# A Minibinder Against a Bacterial Short-Chain Dehydrogenase

Let us begin with a tryptophan. It sits on a helix near the end of our target, a bacterial short-chain dehydrogenase, in a stretch rich in alanines, methionines and arginines. Facing it was a helical minibinder of 91 residues. Every structure and binding effect you will meet here was computed, and none was measured.

The target: MHVVVTGASSGIGEAIAREYFARGASVTLVARRKEHLDRIAGAGAGRAHVVTADLADPNVGWSWVDDAEAALGPIDVLVNNAGIQIVKRATETDWEAAERLLRLDLHVPLHLTTLLLRRMIPRGTGTIVDVASMAALAPTPGMYFYNAAKGGLAAASEGLRAEVKKHGIHVVTVYPGPVTSELEAAGRAAYEDSATTRNVPTGTPEVLARMIADAVEKKRPRVVYPRMYGMARHFPNATRWALDALTPPLKD

The starting binder: DDDDDEEYYEELGKEFFEWILEVLLEELREAAKNGKSVEELKEQAEDYMNFLEELQKFFGGDSESLDKYMESVKKRFKKGAKEIIEEKKKQ

In silico complex, binder last:
Amino acid sequence: MHVVVTGASSGIGEAIAREYFARGASVTLVARRKEHLDRIAGAGAGRAHVVTADLADPNVGWSWVDDAEAALGPIDVLVNNAGIQIVKRATETDWEAAERLLRLDLHVPLHLTTLLLRRMIPRGTGTIVDVASMAALAPTPGMYFYNAAKGGLAAASEGLRAEVKKHGIHVVTVYPGPVTSELEAAGRAAYEDSATTRNVPTGTPEVLARMIADAVEKKRPRVVYPRMYGMARHFPNATRWALDALTPPLKD
Amino acid sequence: DDDDDEEYYEELGKEFFEWILEVLLEELREAAKNGKSVEELKEQAEDYMNFLEELQKFFGGDSESLDKYMESVKKRFKKGAKEIIEEKKKQ
């Protein structure tokens, strides 16, 4: 099995790559920071392929996909995990930063998915994993562009599942809440301190990675983690009402 | 999908109510520690009770079990809030 993981150099992406190496898979690791990727590739015992690329750069082509298939065989699973987060007032967010977020978190996974589907559909097999966000289900004040990108990705992922099922293609839509990372801590720190921010149910990248790999194997349609965030799917009005009331202001 | 199961739905609701309870009590403790008066704490506790009552309405009619659980959560909030206010009175 050949798995491609975007954003593989840290956090959720790193945990997914390590989980698949532990399951004996071959993994293509895609991210900007070669040193971090090489460290993770060491866990692959010769089953790793490293792609150093800034996927948010429109001048970076897709030739690395051909290189990855030449190195490790046909791609069986694409994990769209690369992304950035901006926690800031919408009017204070630099447009170039916002455009980069929209490109990396939305444009890139949509584009790469369509490229790989053109290869997977004739083969009659393949899996797309879209790492969206809890923000797609319960948009958080202070995350305007992130909410837009992850909302769009989740909607596209959900609709795609039914569209490609007849071709033997499976789609897993992932709705992570907070998981332990430097990015999560930095995002939380942008808000005023409160019992809400101190008590946010927070998971680990390793548990999420196992849940994602299990969902791919068992052909489950969705992963929601931590578990309580399933409230946003089941009780969207209550969740939005409570979040609007309990989310503290952004710091000045 | 497990999230259509009545038992799964009720479990999620209970977990959510427990999280809300902990958040509201922690906010009230912080207010007491940060110098709010006994009268201000009583007002804040009443606002939080009204919040819990409004939240309960979103689940009303969906499950008798969740309604009973929400009544338990409201009683536990009242007890916890009373303890926080009584501690403040002794200072």

The binder's first helix ran past target residues R227, M231 and A195, while its second covered that tryptophan, W241. Each mutant was built on the best design so far, which I call the parent, and compared with it.

## F to V at position 16

Our calculations indicated that F to V at position 16 disfavored complex formation. The phenylalanine, on the first helix, had rested against target M231 and A242. With valine the complex could not be modelled reliably, so I can only infer that the short side chain left this hydrophobic patch underfilled. The parent stayed.

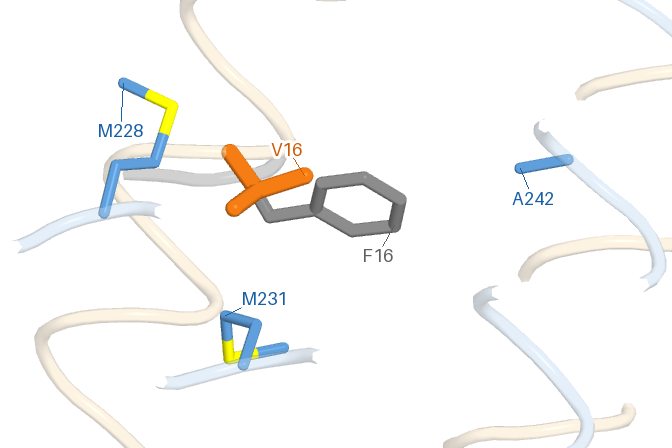
F to V at position 16 near M228, M231 and A242, with the old side chain gray, the new one orange and target residues blue. Only one of the repeated predictions is pictured each time, with dashes for its possible hydrogen bonds; the discussion ignores those that don't recur across predictions.

## E to R at position 54

With E to R at position 54, the predicted association seemed to improve. Both side chains lay against target W241 from the second helix, so the contacts alone did not explain it. A positive guanidinium group may suit an electron-rich aromatic ring better than a carboxylate does. This mutant became the parent.

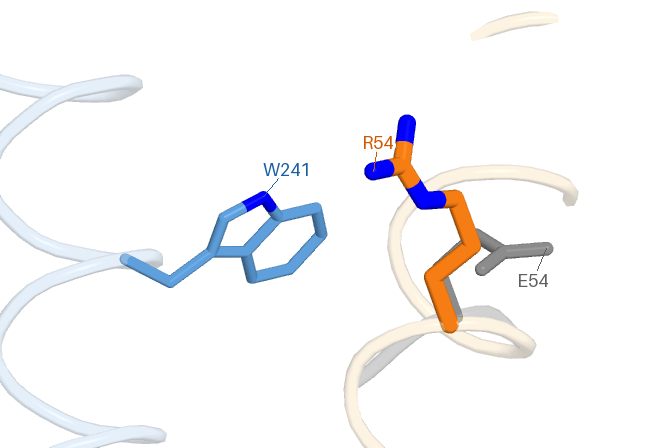
E to R at position 54, beside target W241.

## F to L at position 16, E to Q at 26, F to W at 59

The predicted consequence of these three edits was greatly weakened binding. In the parent, F16 had touched target M228, M231 and A242, E26 had paired with target R198, and F59, on the second helix, had nestled against target M231, F235 and A238. The mutant gave no trustworthy arrangement. Lost packing, lost charge or added bulk could each have contributed, and all three edits were dropped.

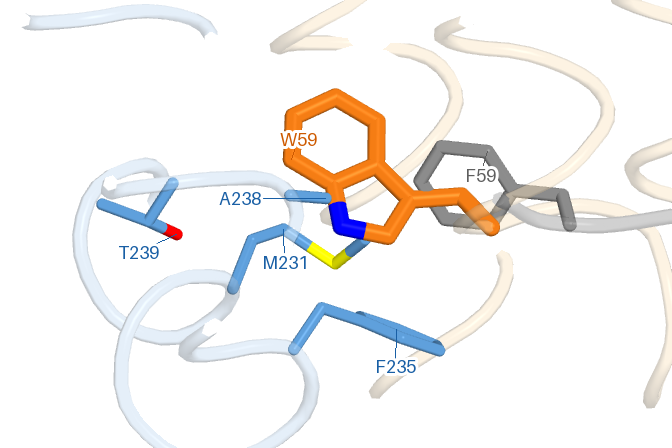
F to W at position 59, with target M231, F235, A238 and T239.

## E to I at position 22, G to D at 61

Next came E to I at position 22 with G to D at position 61, and here computed binding improved. Position 22, on the first helix, only grazed target N199 before and after, and position 61, in a loop, made no lasting contact either way. The contacts offered no explanation, but both edits went forward.

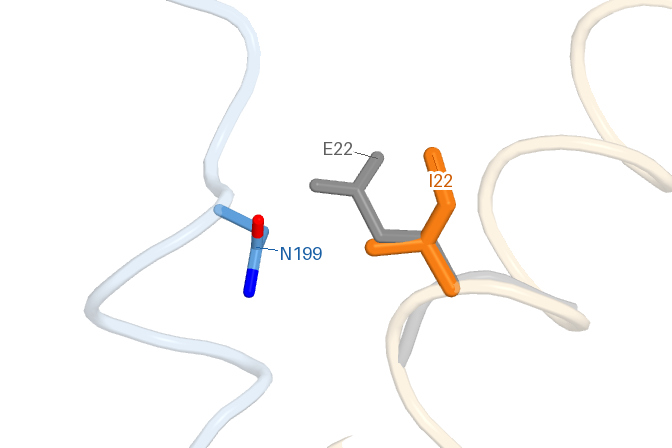
E to I at position 22, near target N199.

## Y to I at position 9

Y to I at position 9 sent predicted binding up relative to the parent. The tyrosine, early in the first helix, had leaned on target H234, while isoleucine reached F235 as well. Nearby, binder D3 gained a backbone hydrogen bond to target H234, D4 a salt bridge with target R233, and Y8 contact with target R227. Perhaps the compact side chain let this end of the binder settle closer. The edit was kept.

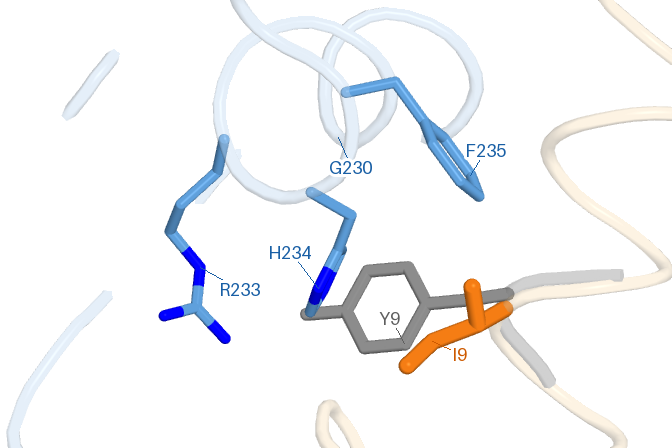
Y to I at position 9, with target G230, R233, H234 and F235.

## E to L at position 26, E to R at 30, F to L at 58

Our calculations indicated that this trio strongly disfavored complex formation. E26 had formed a salt bridge with target R198 and a hydrogen bond to N199, and leucine could make neither. At position 30, arginine brought a positive charge near that same R198, though it hardly touched the target. On the second helix, L58 kept target A238 and W241 but lost N237. I suspect the charge changes, although no edit was isolated. The parent stood.

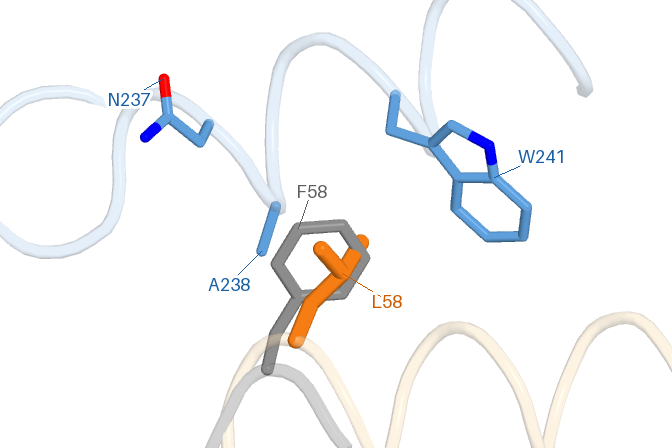
F to L at position 58, with target N237, A238 and W241.

## D to N at position 4, L to Q at 12

With D to N at position 4 and L to Q at position 12, the modelled association seemed to hold. Asparagine, in the opening loop, gave up the salt bridge with target R233. Glutamine, on the first helix, lost target M231 but hydrogen-bonded to the backbone of R227. Binder E15 also picked up target M228, and I22 closed in on target N199. Gains and losses may have cancelled, and neither edit was retained.

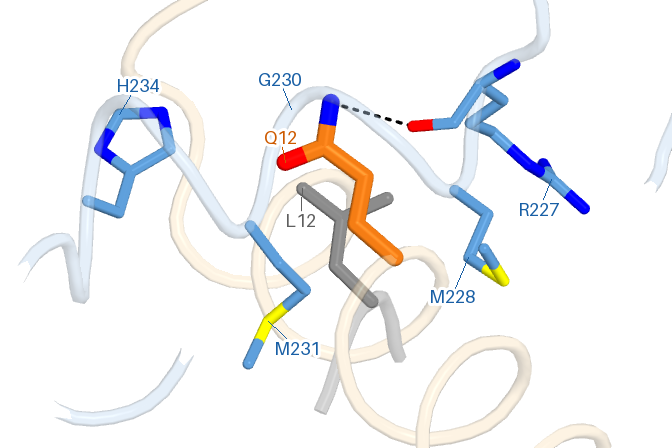
L to Q at position 12, with target R227, M228, G230, M231 and H234.

## F to M at position 58

The predicted consequence of F to M at position 58 was preserved binding. Like leucine earlier, methionine covered target A238 and W241 and let go of N237. So that contact appeared dispensable, and a flexible hydrophobic chain could apparently stand in for the ring. With nothing gained, the parent kept its phenylalanine.

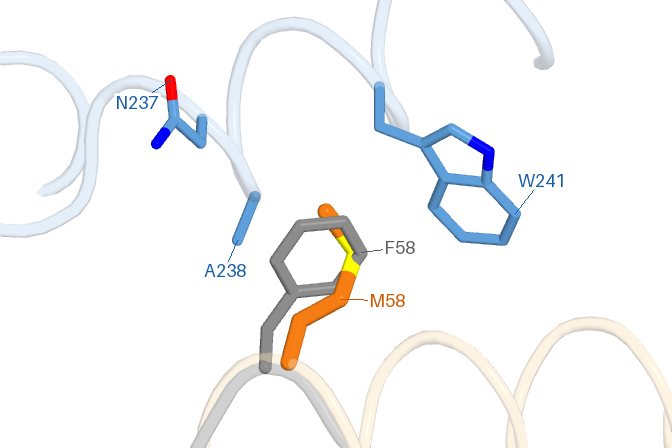
F to M at position 58, with target N237, A238 and W241.

## L to I at position 12, I to K at 22, V to I at 23

Now take these three edits along the first helix, for which computed binding improved. I12 kept leucine's partners, target R227, G230 and M231, and I23 kept valine's, target A195 and T196. K22 packed against target N199 and hydrogen-bonded to it, where isoleucine had only brushed it. Binder W19, meanwhile, lost target L246. The new hydrogen bond is a tempting explanation, but the credit belongs to the set, which became the parent.

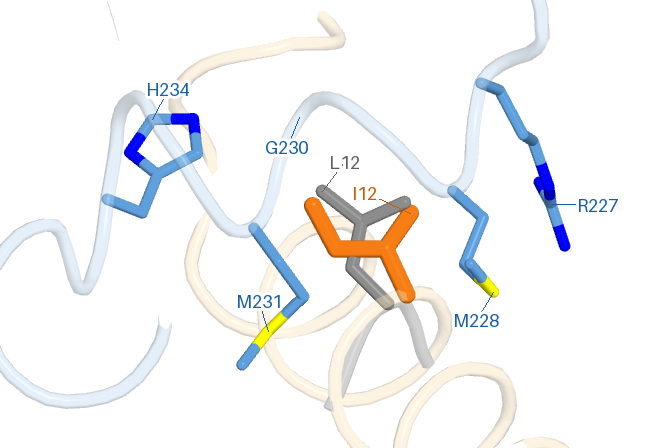
L to I at position 12, with target R227, M228, G230, M231 and H234.

## D to N at position 4

D to N at position 4, this time alone, left predicted binding level with the parent. The salt bridge with target R233 again gave way to glancing contact with R233 and H234. A charge pair on a loop, probably open to water, may be worth little. The aspartate stayed.

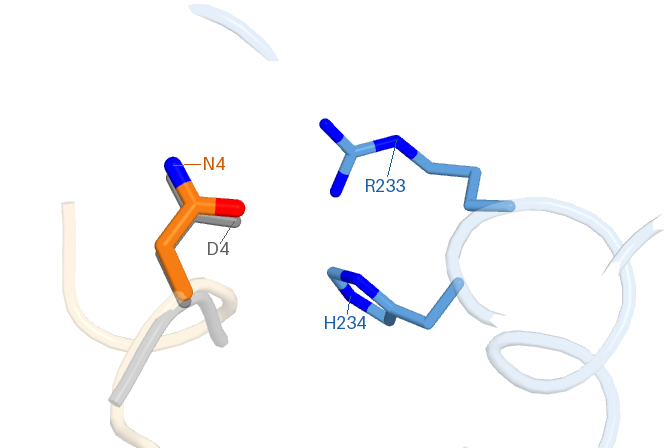
D to N at position 4, near target R233 and H234.

## Y to W at position 8, E to F at 27, R to A at 54

Our calculations indicated that these edits together disfavored complex formation. Y8 had rested on target R227, whereas tryptophan only skimmed that region. F27 still touched target A195 but could not make glutamate's hydrogen bond to its backbone. A54 still met target W241, with much less side chain to offer. Any of these might have mattered, and none was carried forward.

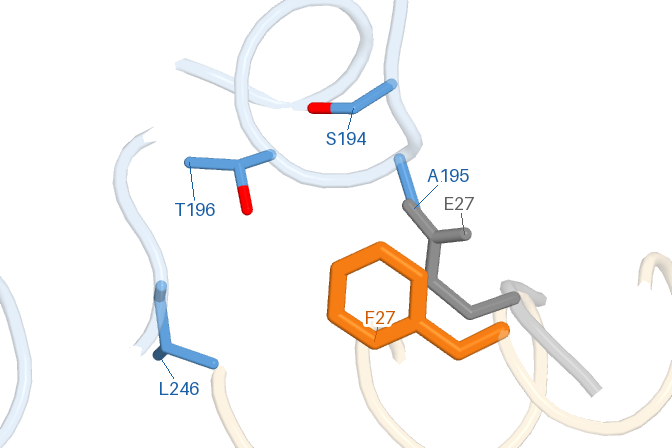
E to F at position 27, with target S194, A195, T196 and L246.

## F to M at position 16

With F to M at position 16, the predicted association seemed to deteriorate sharply. Methionine touched the same target residues, M228 and M231, so the list of partners did not tell us why. Recall, though, that valine here, and leucine alongside other edits, also fared worse. I infer that these target methionines prefer a broad, rigid aromatic face. The parent kept F16.

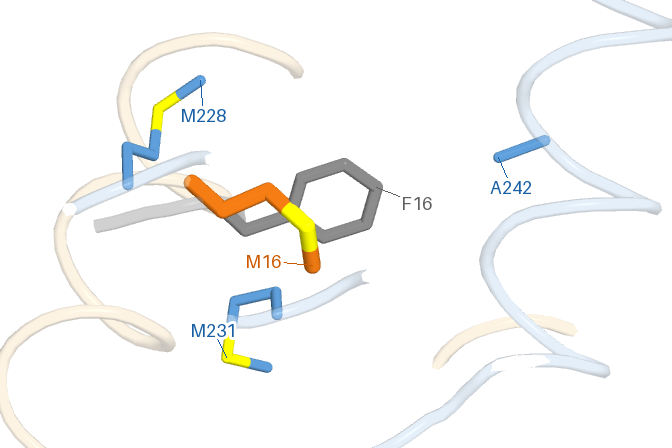
F to M at position 16, with target M228, M231 and A242.

## I to V at position 23, E to V at 26

The predicted consequence of I to V at position 23 with E to V at position 26 was weakened binding. V23 still met target A195 and T196, and binder W19 regained target L246. V26, however, kept only target A195, losing the salt bridge with R198 and the hydrogen bond to N199. Every mutant lacking E26 had fared worse, which implicated that glutamate, although it was never edited alone. The parent remained.

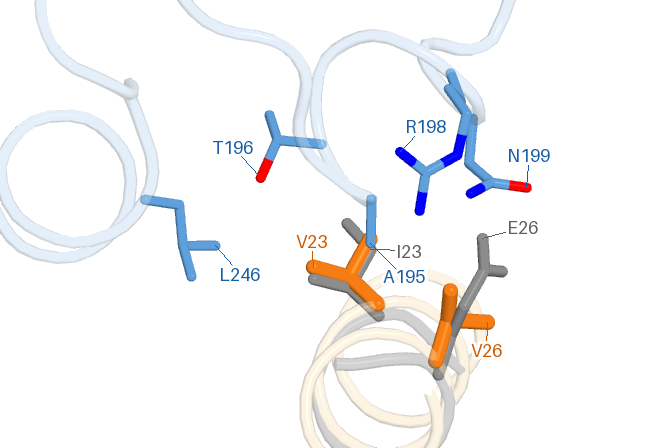
I to V at position 23 and E to V at position 26, with target A195, T196, R198, N199 and L246.

## E to D at position 30

Consider E to D at position 30, for which computed binding held. The shorter acid, on the first helix, kept a salt bridge with target R198 and no longer sat close to the like charge of target D193. That relief brought no evident benefit, and the edit was not adopted.

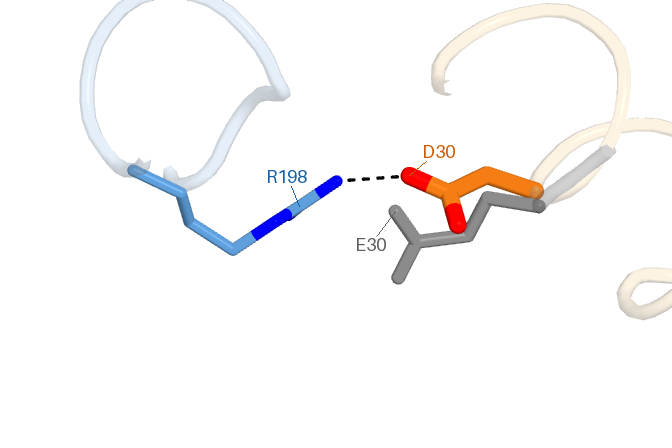
E to D at position 30, beside target R198.

## What the target wants

The best design overall was the parent formed by the edits at positions 12, 22 and 23. It carried I9, I12, K22, I23, R54 and D61, and was predicted to bind far better than the start, with a confidently modelled interface.

Its sequence: DDDDDEEYIEEIGKEFFEWILKILLEELREAAKNGKSVEELKEQAEDYMNFLERLQKFFGDDSESLDKYMESVKKRFKKGAKEIIEEKKKQ

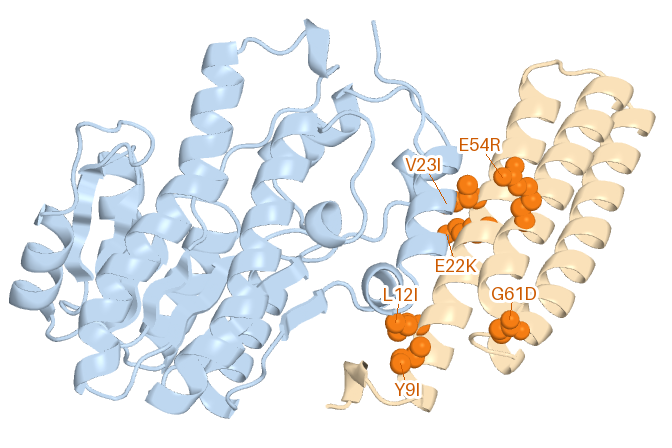
The whole final complex, with the target pale blue, the binder pale orange and side chains that differ from the start as orange spheres.

So what should you take home? The predictions favored a hydrophobic center, with phenylalanine at binder position 16 against target M228 and M231, and compact isoleucine at 9 against target H234 and F235. Binder W19, F51, L55 and F59 filled out the interface, though none was tested alone. Over target W241, they favored arginine above glutamate at 54 and accepted phenylalanine or methionine at 58.

Around target A195, R198 and N199, they leaned toward polar partners, namely glutamate at 26 and 27, lysine at 22 and either acid at 30, with isoleucine at 12 and 23 supplying packing along that helix. Most of this evidence came from combined edits. The charge at position 4 appeared optional. Above all, the predictions argued against trading the ring at 16 for a nonaromatic chain and, less certainly, against removing the acid that faced target R198 from position 26.